# An antibody Fv against a helix-turn-helix transcriptional regulator from Rothia

Target sequence: MPRKGTGKANRFSELLNEEIKVLMTRQSQTLVSMEEQTGISRNRLSKSVYNSESPLNTNELDQLCKALGAKPSEVVRRAERALQYESFALAAYRSDEPKGADEIFE

Starting Fv, with its heavy chain (HC) and light chain (LC) each numbered sequentially: VH: QVQLVQSGAEVRKPGASVKVSCKASGDTLLYFTVSWVRQAPGQGLEWMGSIRPAFGDTAYAQKFQGRVTITADESTSTAYMELSSLRSEDTAIYYCARSLSPYTALFSWGKGTLVTVSS VL: DIQMTQSPSTLSASIGDRVTITCRASEGIYESLAWYQQKPGKAPKLLIYKASNLASGAPSRFSGSGSGTDFTLTISSLQPDDFATYYCQQSYNILRTFGGGTKLEIK

All structures and changes in binding described here are computational predictions, and none was checked by experiment.

## Step 1: HC A54G

HC A54G, in CDR-H2, raised predicted affinity and was carried forward. The alanine had rested against Tyr85 on a target helix. Glycine instead made a backbone hydrogen bond to target Arg81, while neighboring HC Phe55 gained contact with Tyr85. Removing the methyl group may have let the loop settle closer to the helix.

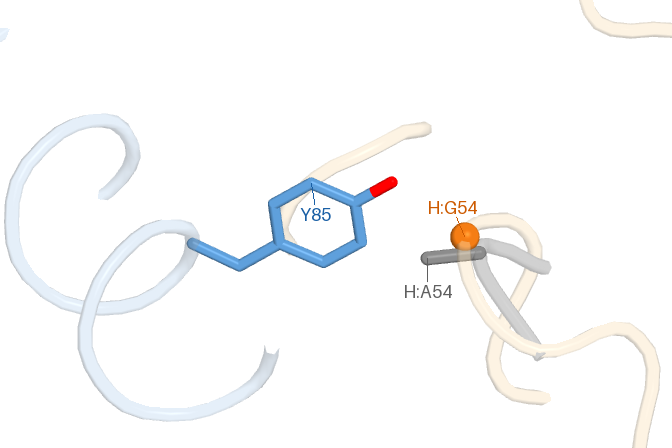
HC A54G near target Tyr85, with the old side chain in gray, the new one in orange and target residues in blue. Each close-up shows one of several predicted models, with close polar atoms joined by dashes; the text counts only contacts that most of the models share.

## Step 2: HC Y31M

The calculation disfavored HC Y31M, and tyrosine was retained. This CDR-H1 ring had covered target Tyr85, Phe88 and Ala89. Methionine kept the aromatic partners but lost Ala89, the binding pose shifted, and HC Val2 parted from target Asp96. A broad, rigid ring probably fits this hydrophobic helix face better than a flexible chain.

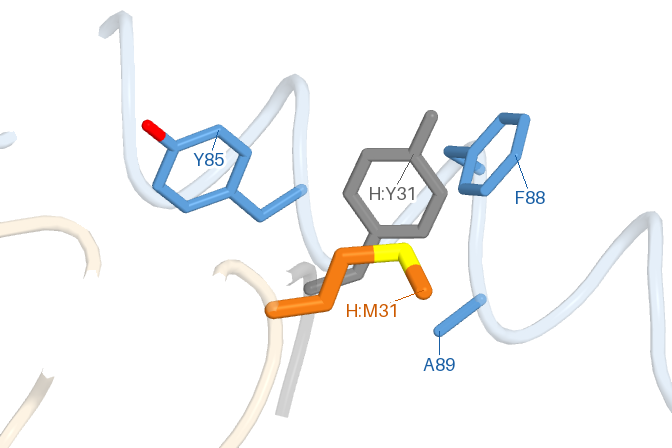
HC Y31M with target Tyr85, Phe88 and Ala89.

## Step 3: HC T104I

HC T104I left predicted affinity about the same and was not kept. Neither side chain at this CDR-H3 position held a steady contact with the target. Contacts appeared elsewhere, from HC Phe32 to target Ala92, HC Leu100 to target Tyr93 and LC Ser56 to target Glu97, but brought no net benefit.

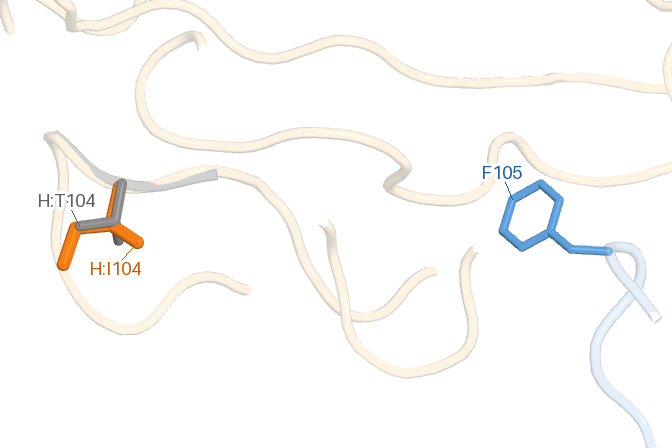
HC T104I near target Phe105.

## Step 4: HC L30F

With HC L30F, predicted affinity was essentially unchanged, so leucine stayed. The CDR-H1 leucine had only grazed target Tyr85, whereas phenylalanine lay against it. HC Tyr31 and Phe55 already engaged that ring, which may explain why further coverage added little.

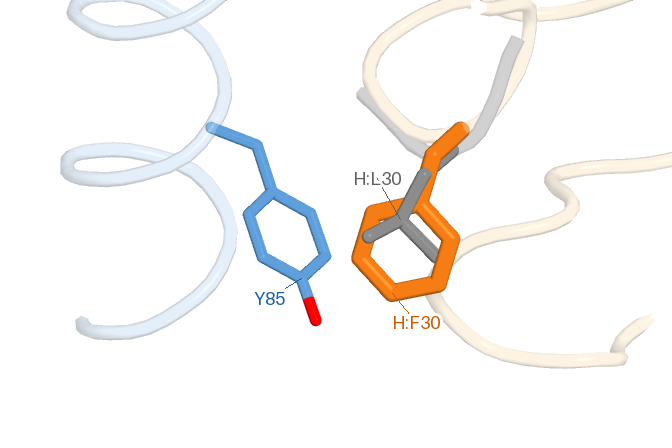
HC L30F beside target Tyr85.

## Step 5: LC Y49F

The framework substitution LC Y49F was neutral in the calculation and was set aside. Phenylalanine preserved tyrosine's packing against target Glu103 and Ile104 but could not hydrogen-bond to their backbone. Meanwhile, HC Leu100 reached target Ile104, and LC Lys50 bonded to the backbone of target Glu106. The hydroxyl appeared dispensable, or its loss was compensated.

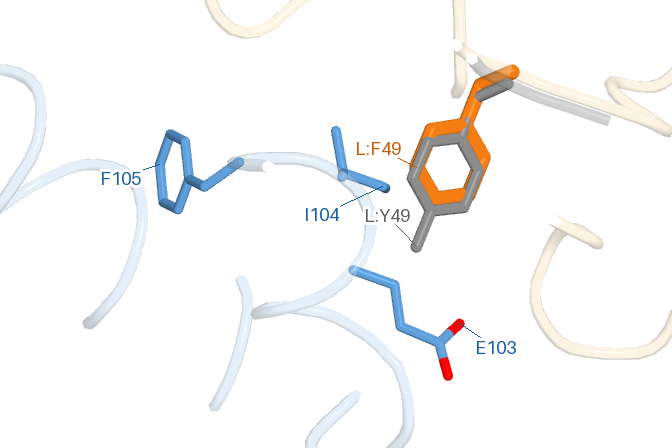
LC Y49F with target Glu103, Ile104 and Phe105.

## Step 6: LC L95T

LC L95T made no appreciable difference to predicted affinity and was not adopted. The shorter threonine gave up the CDR-L3 leucine's contact with target Thr25. HC Tyr103 also lost its hydrogen bond to the backbone of target Glu18, while HC Leu30 gained contact with target Tyr85. Neither lost interaction seemed essential.

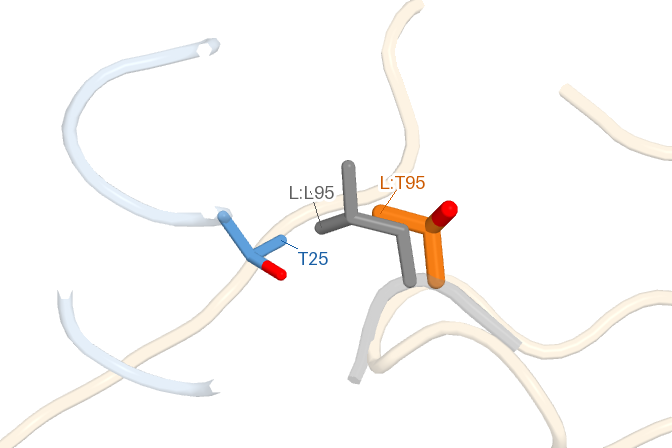
LC L95T near target Thr25.

## Step 7: HC R98V

Predicted affinity held level with HC R98V, and arginine remained. Neither residue, at the base of CDR-H3, engaged the target consistently, which probably explains why the charge could be removed. Elsewhere, HC Leu30 met target Tyr85 and HC Val2 lost target Asp96.

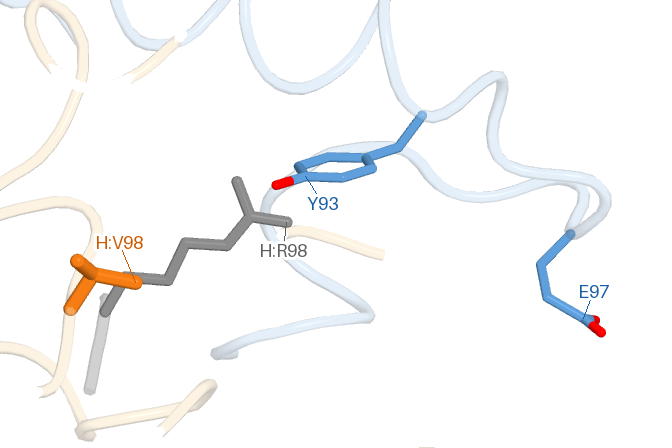
HC R98V with target Tyr93 and Glu97.

## Step 8: HC T104S

HC T104S was neither favored nor disfavored by the calculation and was dropped. Threonine had no lasting target partner, and serine merely brushed target Phe105. Together with the isoleucine result, this suggested that the position had little influence on recognition.

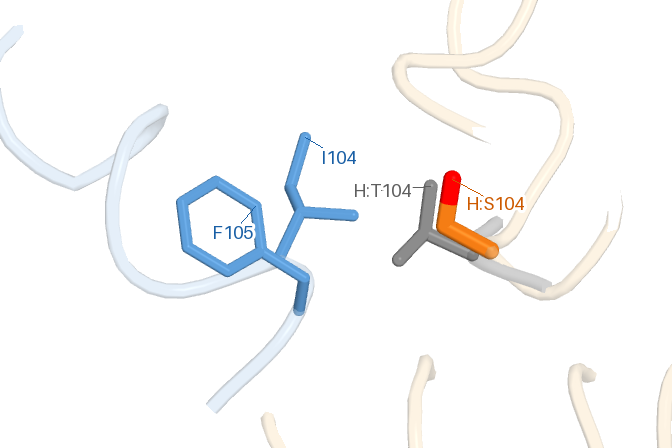
HC T104S near target Ile104 and Phe105.

## Step 9: HC S101I

Predicted affinity was lower with HC S101I, so serine was kept. The CDR-H3 serine had lain just within reach of target Glu18, and isoleucine made only glancing contact with Glu18 and target Arg11. A bulky nonpolar group may be poorly suited to these charged neighbors. HC Tyr103 lost its bond to the Glu18 backbone, but the same loss had been tolerated in step 6.

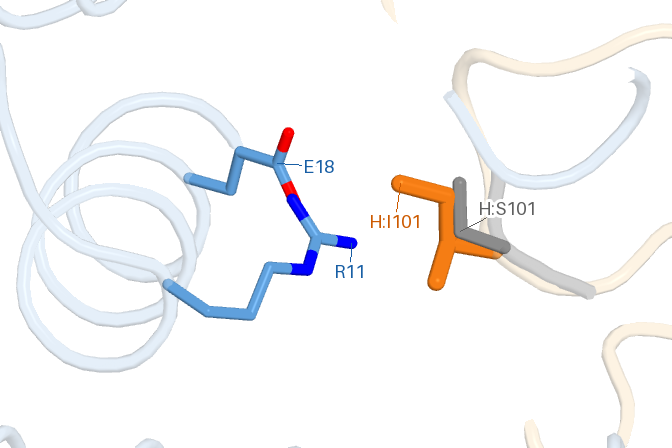
HC S101I with target Arg11 and Glu18.

## Step 10: HC Y103F

HC Y103F was favored by the calculation and joined HC A54G in the best design so far. The CDR-H3 ring still lay against target Glu18, Lys21 and Val22, although the hydrogen bonds to the backbone of Glu18 and Val22 were gone. HC Leu100 gained contact with target Ile104. Carbonyls within a helix generally have hydrogen-bond partners already, so the hydroxyl may not have repaid the cost of leaving water.

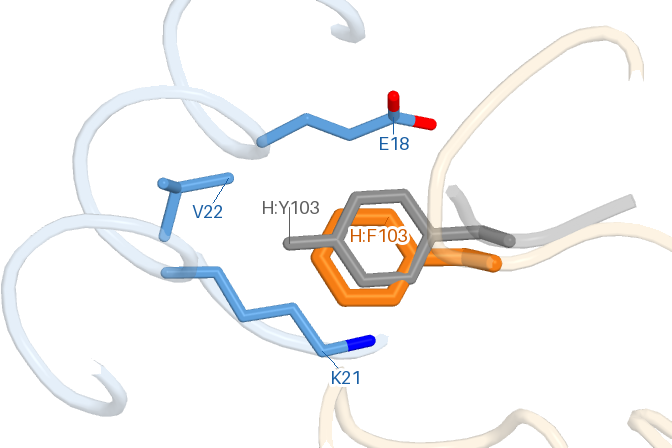
HC Y103F against target Glu18, Lys21 and Val22.

## Step 11: HC R52S + HC G54D + LC Y92D

Predicted affinity was far lower with HC R52S + HC G54D + LC Y92D, and the set was discarded. In CDR-H2, serine abandoned arginine's salt bridge to target Glu19. HC Asp54 pressed against target Arg81 and Tyr85, which glycine had only skimmed in this comparison, and brought a negative charge near Glu19. HC Phe55 lost target Ala82 and Tyr85, and HC Asp57 lost target Arg26.

In CDR-L3, LC Asp92 kept the backbone hydrogen bond to target Lys21 and added a salt bridge to it, but surrendered the contact with target Tyr50. Disruption of CDR-H2 was a plausible cause of the decline, although no substitution was tested alone.

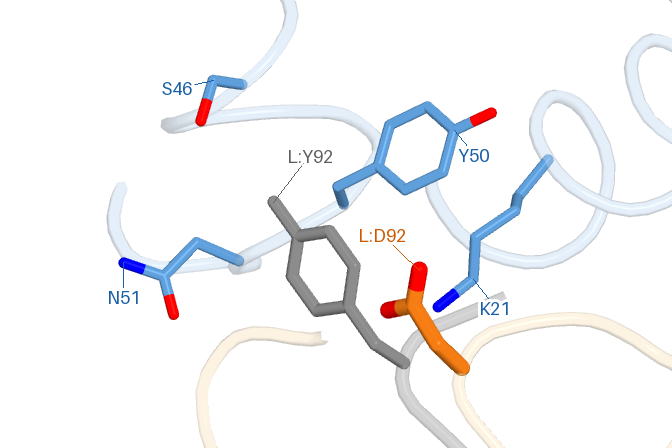
LC Y92D with target Lys21, Ser46, Tyr50 and Asn51.

## Step 12: HC S101T

HC S101T gave about the same predicted affinity and was not carried forward. Threonine turned serine's marginal contact with target Glu18 into packing and a hydrogen bond. Other contacts appeared, including HC Leu100 with target Glu86, without a net gain. Set beside isoleucine, the result suggested that this site tolerates branching if the side chain stays small and polar.

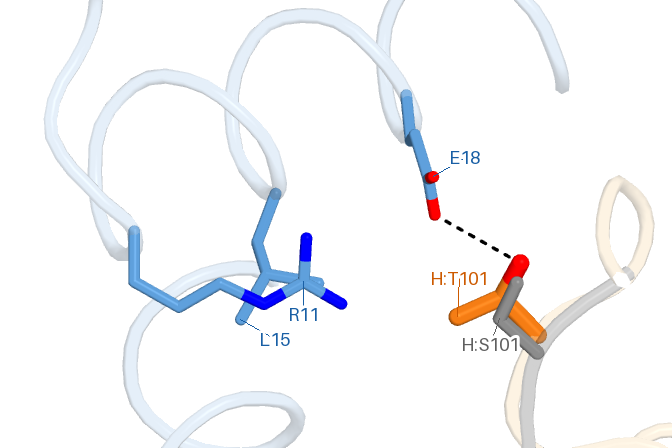
HC S101T with target Arg11, Leu15 and Glu18.

## Step 13: HC F103D

HC F103D gave higher predicted affinity and became part of the best design so far. Aspartate exchanged the ring's packing against target Glu18, Lys21 and Val22 for a salt bridge to Lys21, despite the like charge of Glu18 nearby. LC Asn93 gained contact with target Tyr50, and LC Ile94 with Lys21. The progression from tyrosine through phenylalanine to aspartate suggested that pairing with the lysine was worth more here than an aromatic ring or bonds to the helix backbone.

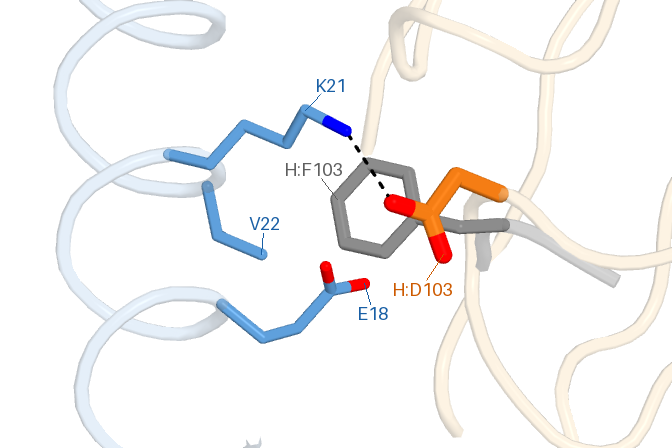
HC F103D with target Glu18, Lys21 and Val22.

## Step 14: LC Y30F

The calculation was indifferent to LC Y30F, and tyrosine stayed. This CDR-L1 residue had touched target Asn51 and the loop residue Glu53, whereas phenylalanine kept only Asn51. HC Phe32 gained contact with target Tyr93. The hydroxyl and the Glu53 contact apparently contributed little.

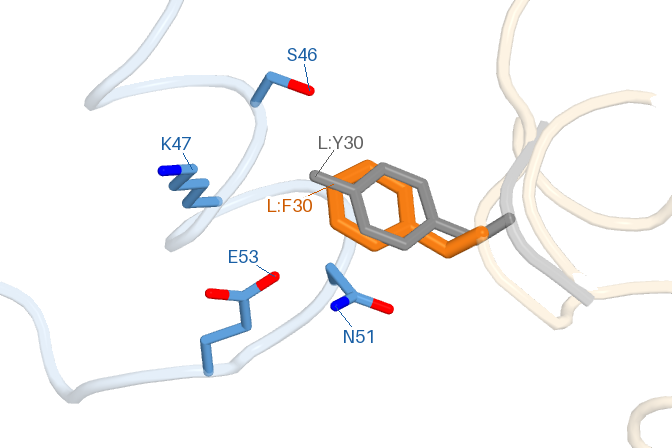
LC Y30F with target Ser46, Lys47, Asn51 and Glu53.

## Step 15: LC A55Q

LC A55Q had no clear effect on predicted affinity and was left out. The CDR-L2 alanine had no regular target contact, and the longer glutamine only just reached target Glu103. A new backbone hydrogen bond between HC Val2 and target Asp96 brought no evident advantage.

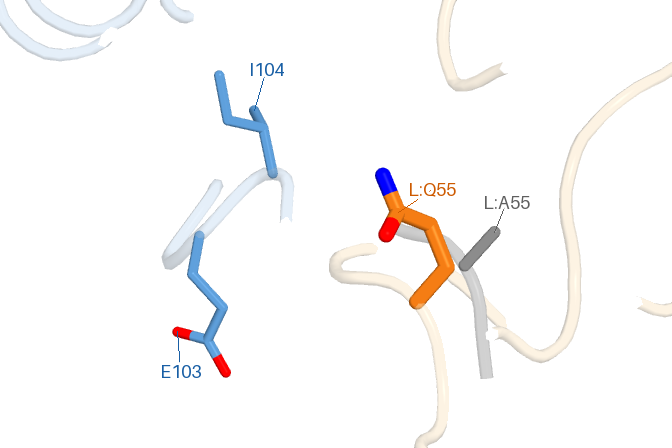
LC A55Q near target Glu103 and Ile104.

## Step 16: HC R52H + HC G54E + HC F55Y

The calculation strongly disfavored HC R52H + HC G54E + HC F55Y, and none was retained. The variant could not be placed reliably on the target, so its contacts were unknown. Beforehand, HC Arg52 had paired with target Glu19, HC Gly54 had bonded through its backbone to target Arg81, and HC Phe55 had covered target Arg78, Arg81, Ala82 and Tyr85. As in step 11, the arginine was removed and an acid replaced the glycine. This pointed to a sensitive CDR-H2 without identifying the responsible substitution.

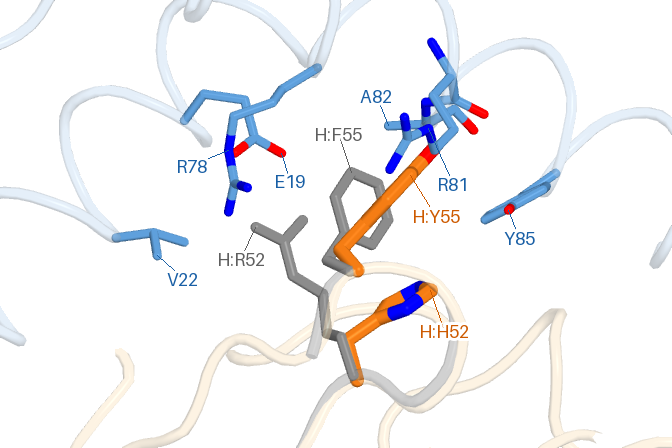
HC F55Y and HC R52H laid onto the earlier design's pose, with target Glu19, Val22, Arg78, Arg81, Ala82 and Tyr85.

## Step 17: LC Y49M

Predicted affinity was little changed by LC Y49M, which was not kept. In this background the framework tyrosine only skirted target Glu106. Methionine lay against target Glu103 and Ile104, while LC Asn93 lost target Tyr50. As with phenylalanine, changing the contacts to the target's C-terminal tail seemed to matter little.

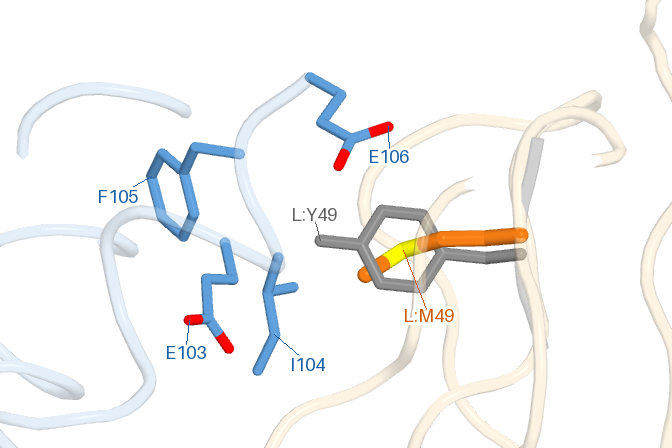
LC Y49M with target Glu103, Ile104, Phe105 and Glu106.

## Step 18: HC F32Y + LC S32K + LC Y92L

Predicted affinity was higher with HC F32Y + LC S32K + LC Y92L, and all three were kept. HC Tyr32 preserved the CDR-H1 contact with target Ala89. In CDR-L1, lysine replaced a serine with no steady partner and hydrogen-bonded to the backbone of target Tyr50, although it approached the like-charged target Lys21. LC Leu92 lost tyrosine's hydrogen bond to target Ser46 but retained both the Tyr50 packing and the backbone bond to Lys21.

Elsewhere, HC Asp57 no longer lay near the negative charge of target Glu19. Either this relief or the lysine's new bond could have helped, but the gain could be assigned only to the combination.

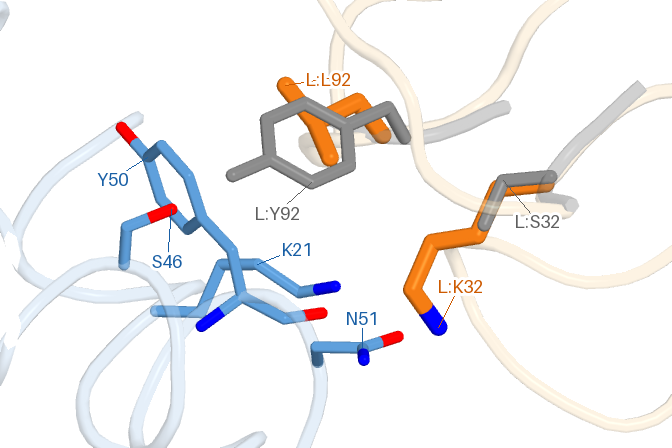
LC Y92L and LC S32K with target Lys21, Ser46, Tyr50 and Asn51.

## The final design

The design from step 18 was the best overall, with a confidently modelled interface and far higher predicted affinity than the start. It differed by HC F32Y + HC A54G + HC Y103D + LC S32K + LC Y92L.

Final sequence: VH: QVQLVQSGAEVRKPGASVKVSCKASGDTLLYYTVSWVRQAPGQGLEWMGSIRPGFGDTAYAQKFQGRVTITADESTSTAYMELSSLRSEDTAIYYCARSLSPDTALFSWGKGTLVTVSS VL: DIQMTQSPSTLSASIGDRVTITCRASEGIYEKLAWYQQKPGKAPKLLIYKASNLASGAPSRFSGSGSGTDFTLTISSLQPDDFATYYCQQSLNILRTFGGGTKLEIK

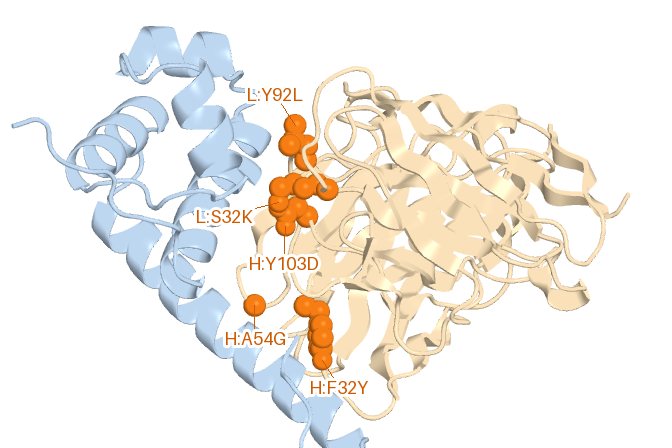
The final complex, with the target in pale blue, the binder in pale orange and side chains that differ from the start as orange spheres.

## What the target wants from a binder

The predictions favor aromatic coverage of the target helix running from Arg78 to Ala89, with tyrosine at HC 31 and phenylalanine at HC 55. Glycine is preferred to alanine at HC 54, where the backbone approaches target Arg81. Around it, the favored designs keep HC Arg52 paired with target Glu19 and HC Asp57 with target Arg78.

At target Lys21, the predictions favor aspartate at HC 103 over either aromatic residue tried, with a small polar residue at HC 101 beside target Glu18. Near target Tyr50, they support a hydrophobic residue at LC 92 and lysine at LC 32, though the leucine and lysine were assessed only together with HC Tyr32.

The changes to avoid, by these predictions, are methionine at HC 31, isoleucine at HC 101, and combinations that remove HC Arg52 while placing an acid at HC 54. Extra packing against target Tyr85 from HC 30, or new contacts with the target's C-terminal tail, offered no clear predicted gain.